# Side-chain changes in a minibinder against a Rothia 2'-5' RNA ligase family protein

The target is a 2'-5' RNA ligase family protein from Rothia, or possibly one domain of it.

Target sequence: MASSPTIDPDRRYLSIVAEVPAMVSARLVSWRASQGLVGPVAESCHITILISEDTGGDPLRSIEQAVTGIGPVQVGLGPAATFEPVTPVTYLPVVAGADRLTLIHVACQKAVGESVSPFPYEPHLTLANHAPAPSLAASLRDFATLPPALAHFTMNRLTVYRFSAGSWQQLGTIRL

Starting 70-residue minibinder: SRESREEAVRRAEEKFEEVKAEHPDKNLTLEERPWLEMDGDAHSGYGFYVMDGDKVVFAYFWNVLERELR

The predicted pose of the binder on its target:
Amino acid sequence: MASSPTIDPDRRYLSIVAEVPAMVSARLVSWRASQGLVGPVAESCHITILISEDTGGDPLRSIEQAVTGIGPVQVGLGPAATFEPVTPVTYLPVVAGADRLTLIHVACQKAVGESVSPFPYEPHLTLANHAPAPSLAASLRDFATLPPALAHFTMNRLTVYRFSAGSWQQLGTIRL
Amino acid sequence: SRESREEAVRRAEEKFEEVKAEHPDKNLTLEERPWLEMDGDAHSGYGFYVMDGDKVVFAYFWNVLERELR
């Protein structure tokens, strides 16, 4: 039997995310504030592409080379859904453009390493994460529909972060 | 710390036994992985994933700073 990996406090991680347009993030942040969900976590709005171990090298260049030619993604967000009972997380799934984001996810894995997550990759925009049950329910209700202007946008940049010393620091951006 | 991880594992195994009892007809296993969230000042911790073969059916997390399983 293979043992589970042990957390090594000296390990570093990389995160690659797609940022959402300002109008989308403003809607989410305003809604989170209405639920009493505030602070730096509540102000973070992104679609995760990959979180992997950081094995050194030049990750920005490696990722840039791996995603060359994929081009911008036309993203369409679907109605709110939940990962419950697996995790207490509600989200907006990517229903248009998910196959393109998955191509980027796979390319990034080849460039910098496999995901630390055991979940199959499902691109999404988190609404509420480990929030009280009434707020999780409210998110499903309040985001059952989205105005088309918020639900559809072009994603043309990846932002790369490094986790070390207890926080994420931005390394740079990559244009698609 | 080593003591914090040992506490996290003990609490996770207790929770795993509860989950197994709720699913007696399944052959569940428990996996530990790094817990990382991309959300500003996110902190490292331990993720515990209840597996049915290759499928995650339940997950819970130990936050090192808060010293609790959620």

The target's site combines strands bearing the aromatic residues Tyr13, Tyr161, Phe163 and Trp168 with loops that present Pro85, Val86, Pro118, Phe119 and His130. All structures and shifts in binding described here are computed, and none has been confirmed by experiment.

Each mutant is compared with the baseline, the best design so far, which is initially the starting sequence. All changes are in the binder.

## p.Trp35Val

The p.Trp35Val mutant is predicted to be a far worse binder than the baseline. Loop residue Trp35 only grazes target Ile7, and the mutant has no reliable pose. So slight a contact does not explain the loss; the large ring may instead support the loop's shape.

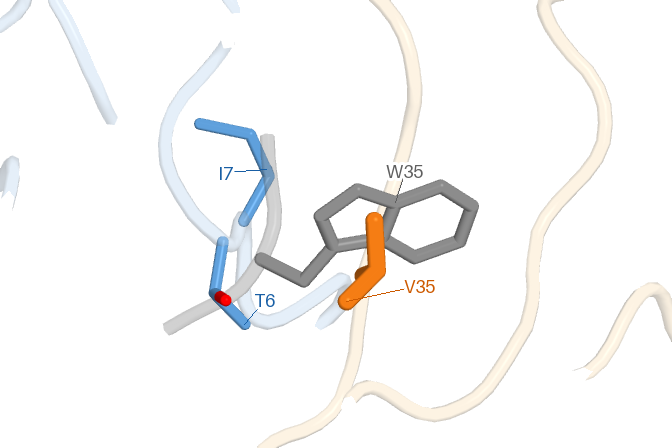
The p.Trp35Val change, with the old side chain in gray, the new one in orange, and target Thr6 and Ile7 in blue. In every panel, a dashed line is a polar contact in that particular model; the description keeps to bonds found in a majority of the models.

## p.Glu31Arg and p.Phe61Val

With p.Glu31Arg and p.Phe61Val, the binder is modelled to engage the target far less strongly. Glu31, in strand 1, brushes target Ser4, while Phe61, in strand 3, rests against target His130. Losing that ring contact could matter, but its effect cannot be separated from the charge reversal.

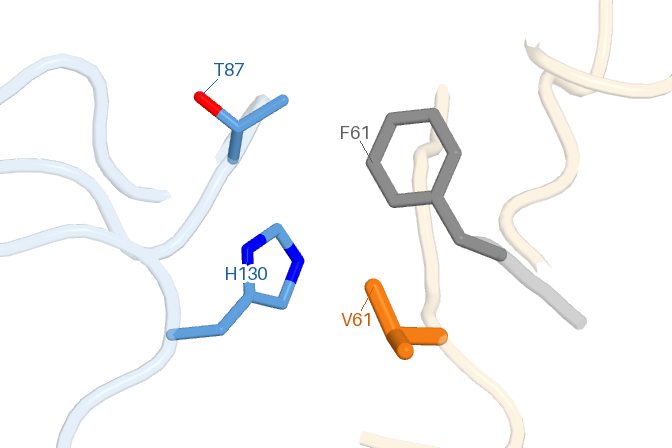
The p.Phe61Val change beside target Thr87 and His130.

## p.Glu37Phe

The predicted effect of p.Glu37Phe on binding is detrimental. Loop residue Glu37 hydrogen-bonds through its backbone to target Trp168. Phenylalanine could in principle keep that bond, so the position may prefer a polar side chain, although the mutant's contacts are uncertain.

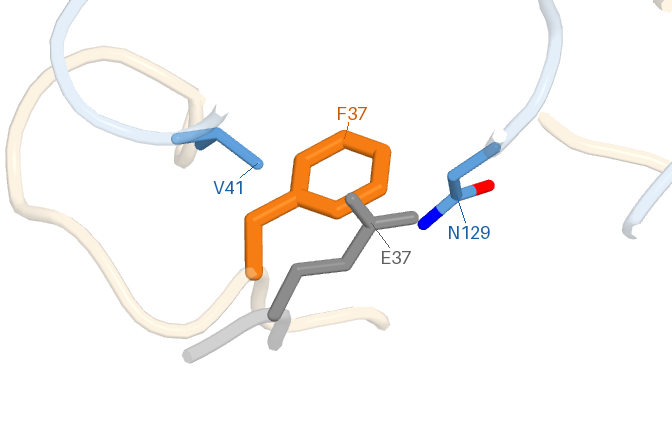
The p.Glu37Phe change with target Val41 and Asn129.

## p.Glu31Gln and p.Glu32Phe

The computed interface with p.Glu31Gln and p.Glu32Phe is worse than the baseline's. Both strand 1 glutamates meet target Ser4, Glu31 faintly and Glu32 through a backbone hydrogen bond. Two negative charges are removed, but without a dependable pose the cause remains open.

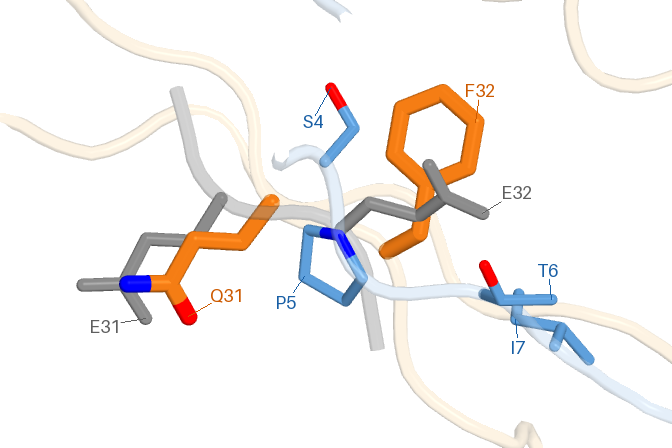
The p.Glu31Gln and p.Glu32Phe changes near target Ser4, Pro5, Thr6 and Ile7.

## p.Asp39Glu and p.Val56Met

Against the baseline, the mutant carrying p.Asp39Glu and p.Val56Met is expected to bind far more weakly. Loop residue Asp39 lies against target Val41, and Val56, in strand 3, against target Pro118 and Phe119. Both replacements are longer, so either might crowd a close fit.

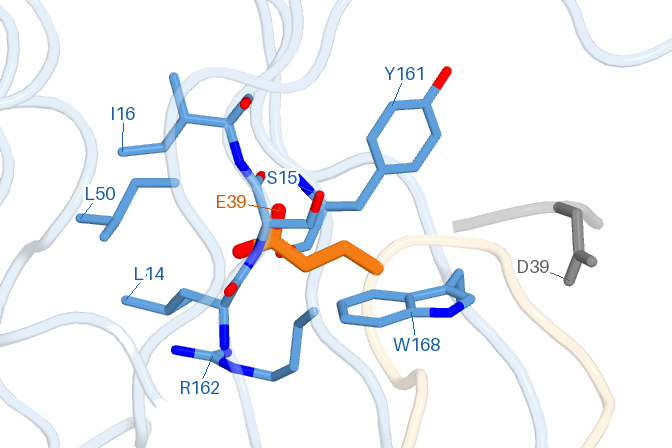
The p.Asp39Glu change, superposed on the baseline pose, with target Ser15, Tyr161 and Trp168.

## p.Arg5Ser and p.Arg33Phe

Together, p.Arg5Ser and p.Arg33Phe give a far worse predicted binder. Arg5, in the helix, contacts target Thr6, and Arg33, in strand 1, leans on target Pro118. Neither replacement has arginine's reach or charge, and either could be responsible.

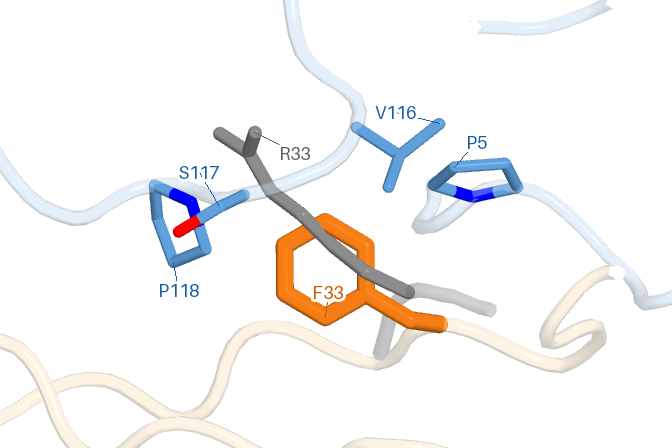
The p.Arg33Phe change, superposed on the baseline pose, with target Val116, Ser117 and Pro118.

## p.Tyr49Phe

The p.Tyr49Phe mutant is modelled to engage the target less strongly than the baseline. Tyr49, in strand 2, sits against target Pro118 and Phe119. Only the hydroxyl is removed, which suggests a useful polar role, although the contacts identify no partner for it.

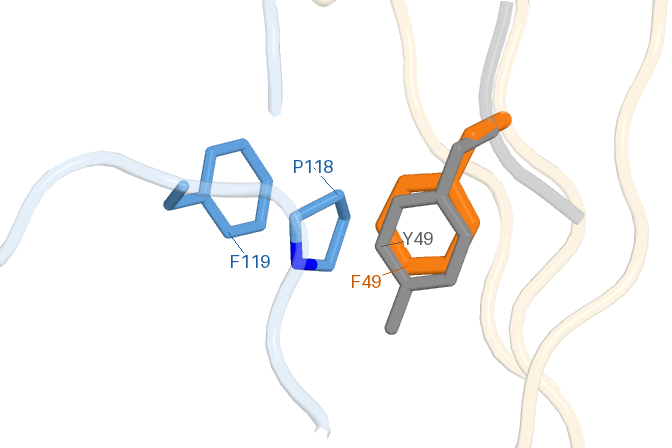
The p.Tyr49Phe change beside target Pro118 and Phe119.

## p.Met38Pro

The computed effect of p.Met38Pro is strongly detrimental. Loop residue Met38 nestles among target Ser15, His46, Tyr161 and Trp168, whereas the mutant cannot be placed with confidence. Proline probably fails to fill this largely aromatic pocket, and it also restricts the backbone.

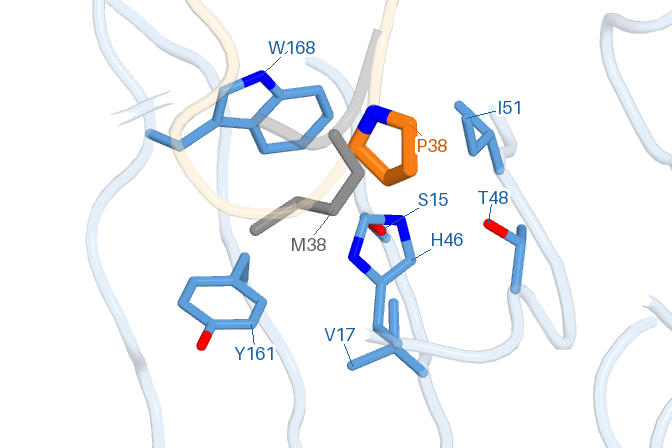
The p.Met38Pro change among target Ser15, His46, Tyr161 and Trp168.

## p.Leu30Ser and p.Leu36Trp

The predicted interface with p.Leu30Ser and p.Leu36Trp is far worse than the baseline's. Leu30, in strand 1, has no persistent target contact, while loop residue Leu36 meets target Tyr13 and Phe163. Tryptophan may be too bulky there, or serine may weaken the binder's own fold.

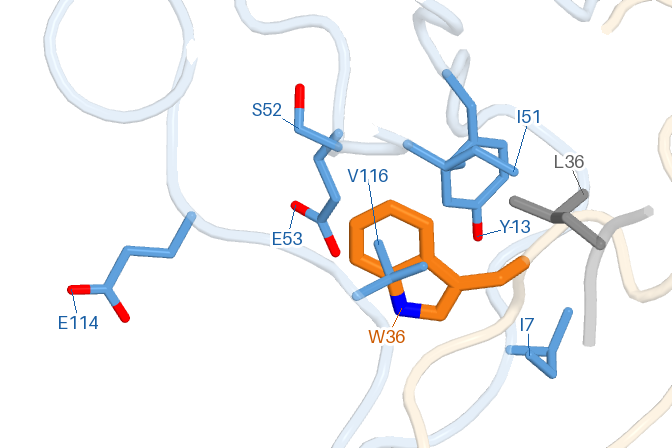
The p.Leu36Trp change, superposed on the baseline pose, with target Tyr13, Ile51 and Glu53.

## p.Arg33Val and p.Leu36Ser

The mutant combining p.Arg33Val and p.Leu36Ser is expected to bind far more weakly than the baseline. Both changes shorten side chains that touch the target, Arg33 at target Pro118 and Leu36 at target Tyr13 and Phe163. A small polar serine plausibly suits those rings poorly, though valine may share the blame.

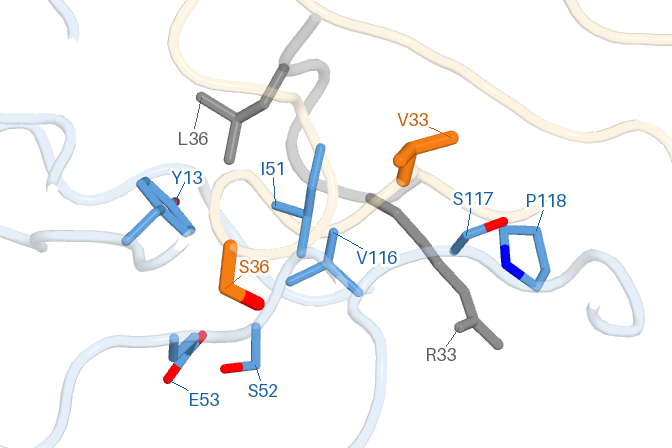
The p.Arg33Val and p.Leu36Ser changes, superposed on the baseline pose, with target Tyr13 and Pro118.

## p.Arg33Val and p.Ala59Ser

Pairing p.Arg33Val with p.Ala59Ser yields a worse predicted binder. Arg33 contacts target Pro118, and Ala59, in strand 3, shares a main-chain hydrogen bond with target Val86, which serine need not break. The loss is milder than in the preceding mutant, suggesting that, alongside Val33, serine costs less at position 59 than at 36.

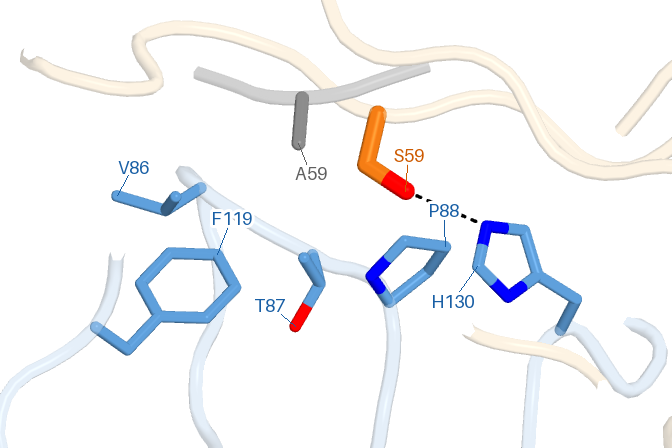
The p.Ala59Ser change near target Val86, Thr87 and Phe119.

## p.Arg33Phe and p.Tyr49Phe

With p.Arg33Phe and p.Tyr49Phe, modelled engagement is far weaker than the baseline's. Both original residues touch target Pro118, and Tyr49 also touches target Phe119. The loss exceeds that of p.Tyr49Phe alone, implying that a rigid ring substitutes poorly for the flexible, charged Arg33.

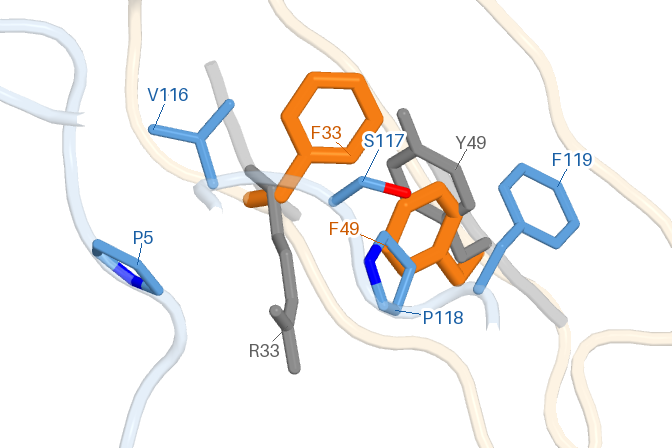
The p.Arg33Phe and p.Tyr49Phe changes, superposed on the baseline pose, with target Pro118 and Phe119.

## p.Met38Arg

The predicted effect of p.Met38Arg is highly unfavorable. No trustworthy pose replaces methionine's fit against target Ser15, His46, Tyr161 and Trp168. Since arginine and proline both fare badly, the pocket appears to need a side chain that is both flexible and nonpolar.

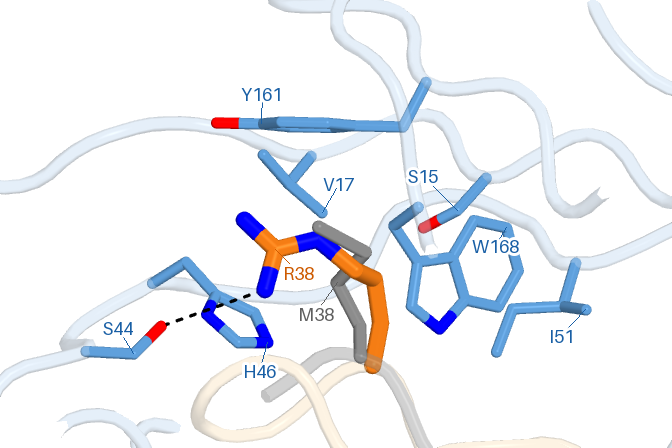
The p.Met38Arg change among target Ser15, His46, Tyr161 and Trp168.

## p.Gly40Pro

The computed interface with p.Gly40Pro is far worse than the baseline's. Loop residue Gly40 scarcely reaches target Ser44, and the mutant's placement is unresolved. Contacts explain little here, but proline's ring may forbid a backbone conformation that the loop needs.

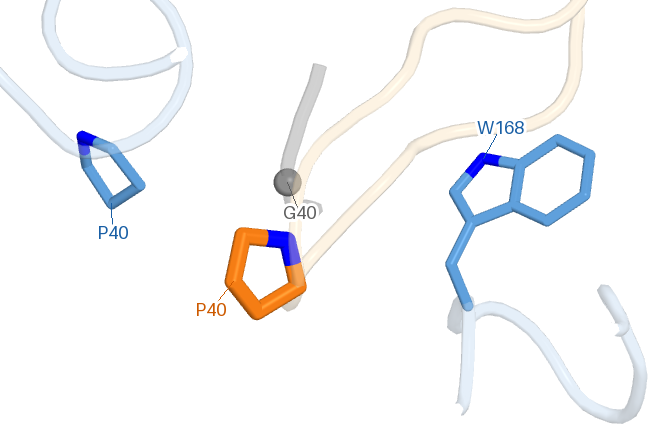
The p.Gly40Pro change with target Pro40 and Trp168.

## p.Glu37Phe and p.Met38Gln

The mutant bearing p.Glu37Phe and p.Met38Gln is expected to bind far more weakly. Both original residues engage target Trp168, Glu37 by its backbone and Met38 by packing. The result is poorer than for p.Glu37Phe alone, consistent with the pocket disfavoring a polar amide even of about methionine's length. None of the changes so far is carried forward.

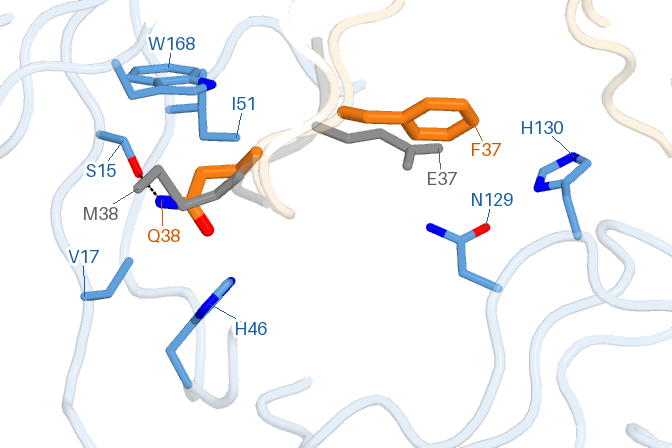
The p.Glu37Phe and p.Met38Gln changes with target His46, Asn129 and Trp168.

## p.Phe58Met

The p.Phe58Met mutant is predicted to be a better binder, and it becomes the baseline. In strand 3, Phe58 rests on target Pro85, whereas Met58 only skims target Pro85 and Val86. Elsewhere, binder Leu36 gains contact with target Trp168. The lighter local contact does not itself explain the gain, but a flexible side chain may let the binder settle better.

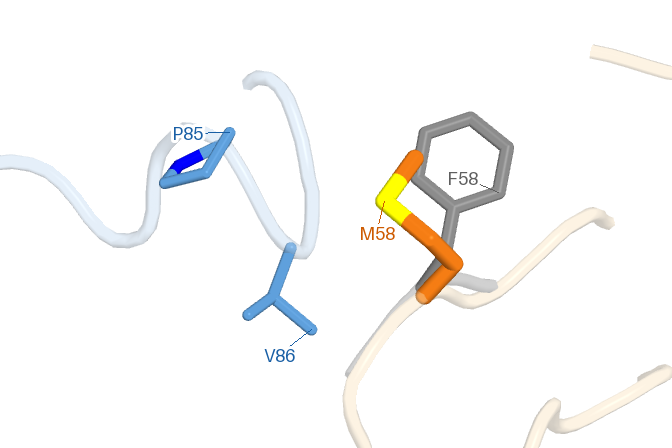
The p.Phe58Met change beside target Pro85 and Val86.

## p.Glu3Gln and p.Leu36Ile

With p.Glu3Gln and p.Leu36Ile added, the binder is modelled to engage more strongly, and both changes are kept. Helix position 3 has no lasting target contact before or after. Ile36 retains leucine's contacts with target Tyr13, Phe163 and Trp168, and binder Pro34 now meets target Arg11. Isoleucine's branching may adjust the loop while preserving hydrophobic packing, but the removal of a negative charge could also contribute.

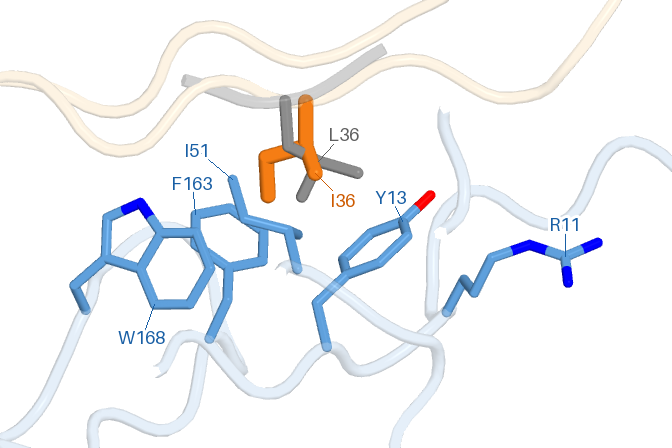
The p.Leu36Ile change among target Arg11, Tyr13, Phe163 and Trp168.

## p.Gly40Asp and p.Met58Arg

The predicted effect of p.Gly40Asp with p.Met58Arg is favorable, and both are kept. In the current baseline, Gly40 lightly touches target Val41 and Trp168; Asp40 instead lies against target Pro40. Met58 rests on target Pro85, while Arg58 contacts target Pro85 and Val86 and hydrogen-bonds to that proline's backbone.

Elsewhere, binder Met38 loses a backbone hydrogen bond to target His46, binder Asp39 a hydrogen bond to target Ser44, and binder His43 its contact with target Val41. The new interactions apparently outweigh these losses, though neither change can be credited alone.

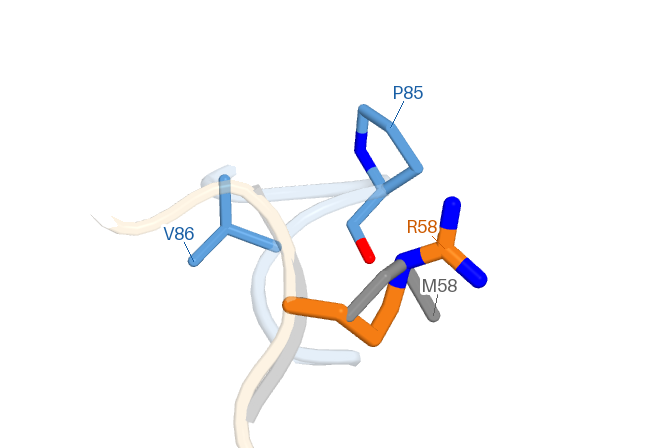
The p.Met58Arg change beside target Pro85 and Val86.

## p.Glu3Gln, p.Leu36Ile, p.Gly40Asp and p.Phe58Arg combined

The best design overall carries these four changes. It has a confidently modelled interface and is predicted to bind far better than the starting design.

Final sequence: SRQSREEAVRRAEEKFEEVKAEHPDKNLTLEERPWIEMDDDAHSGYGFYVMDGDKVVRAYFWNVLERELR

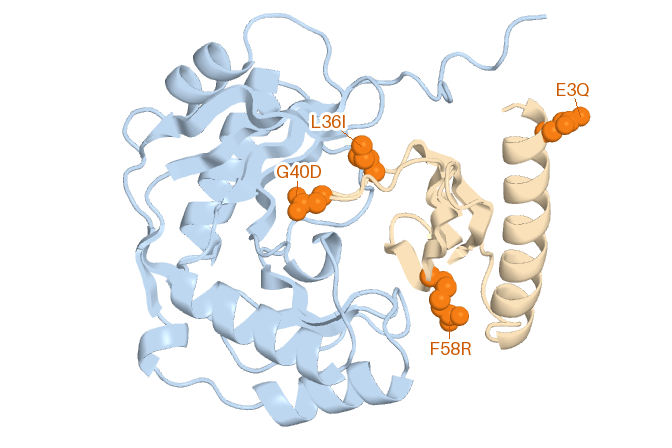
The whole final complex, with the target in pale blue, the binder in pale orange and side chains that differ from the start as orange spheres.

Against this target, the predictions favor a binder loop that presents nonpolar side chains to the aromatic strands. Binder Met38 occupies the pocket at target Ser15, His46, Tyr161 and Trp168, and a medium-sized aliphatic residue such as Ile36 covers target Tyr13, Phe163 and Trp168. Between them, Glu37 is preferred to phenylalanine, and in the final model it hydrogen-bonds to target Asn129.

At the target's loops, the predictions favor packing combined with polar groups. Binder Arg33, Tyr49 and Val56 gather around target Pro118, with Arg33 also bonding to the backbone of target Val116. Binder Ala59 pairs with the backbone of target Val86, and binder Phe61 meets target Thr87 and His130. Position 58 does better with a long, flexible side chain than with phenylalanine, and best as arginine accompanied by Asp40.

The predictions argue against proline at binder positions 38 and 40, charged or polar replacements for Met38, shrinking Trp35 to valine and removing the hydroxyl of Tyr49. On the less direct evidence of paired changes, they also disfavor hydrophobic replacements for Arg33, and very bulky or small polar residues at position 36.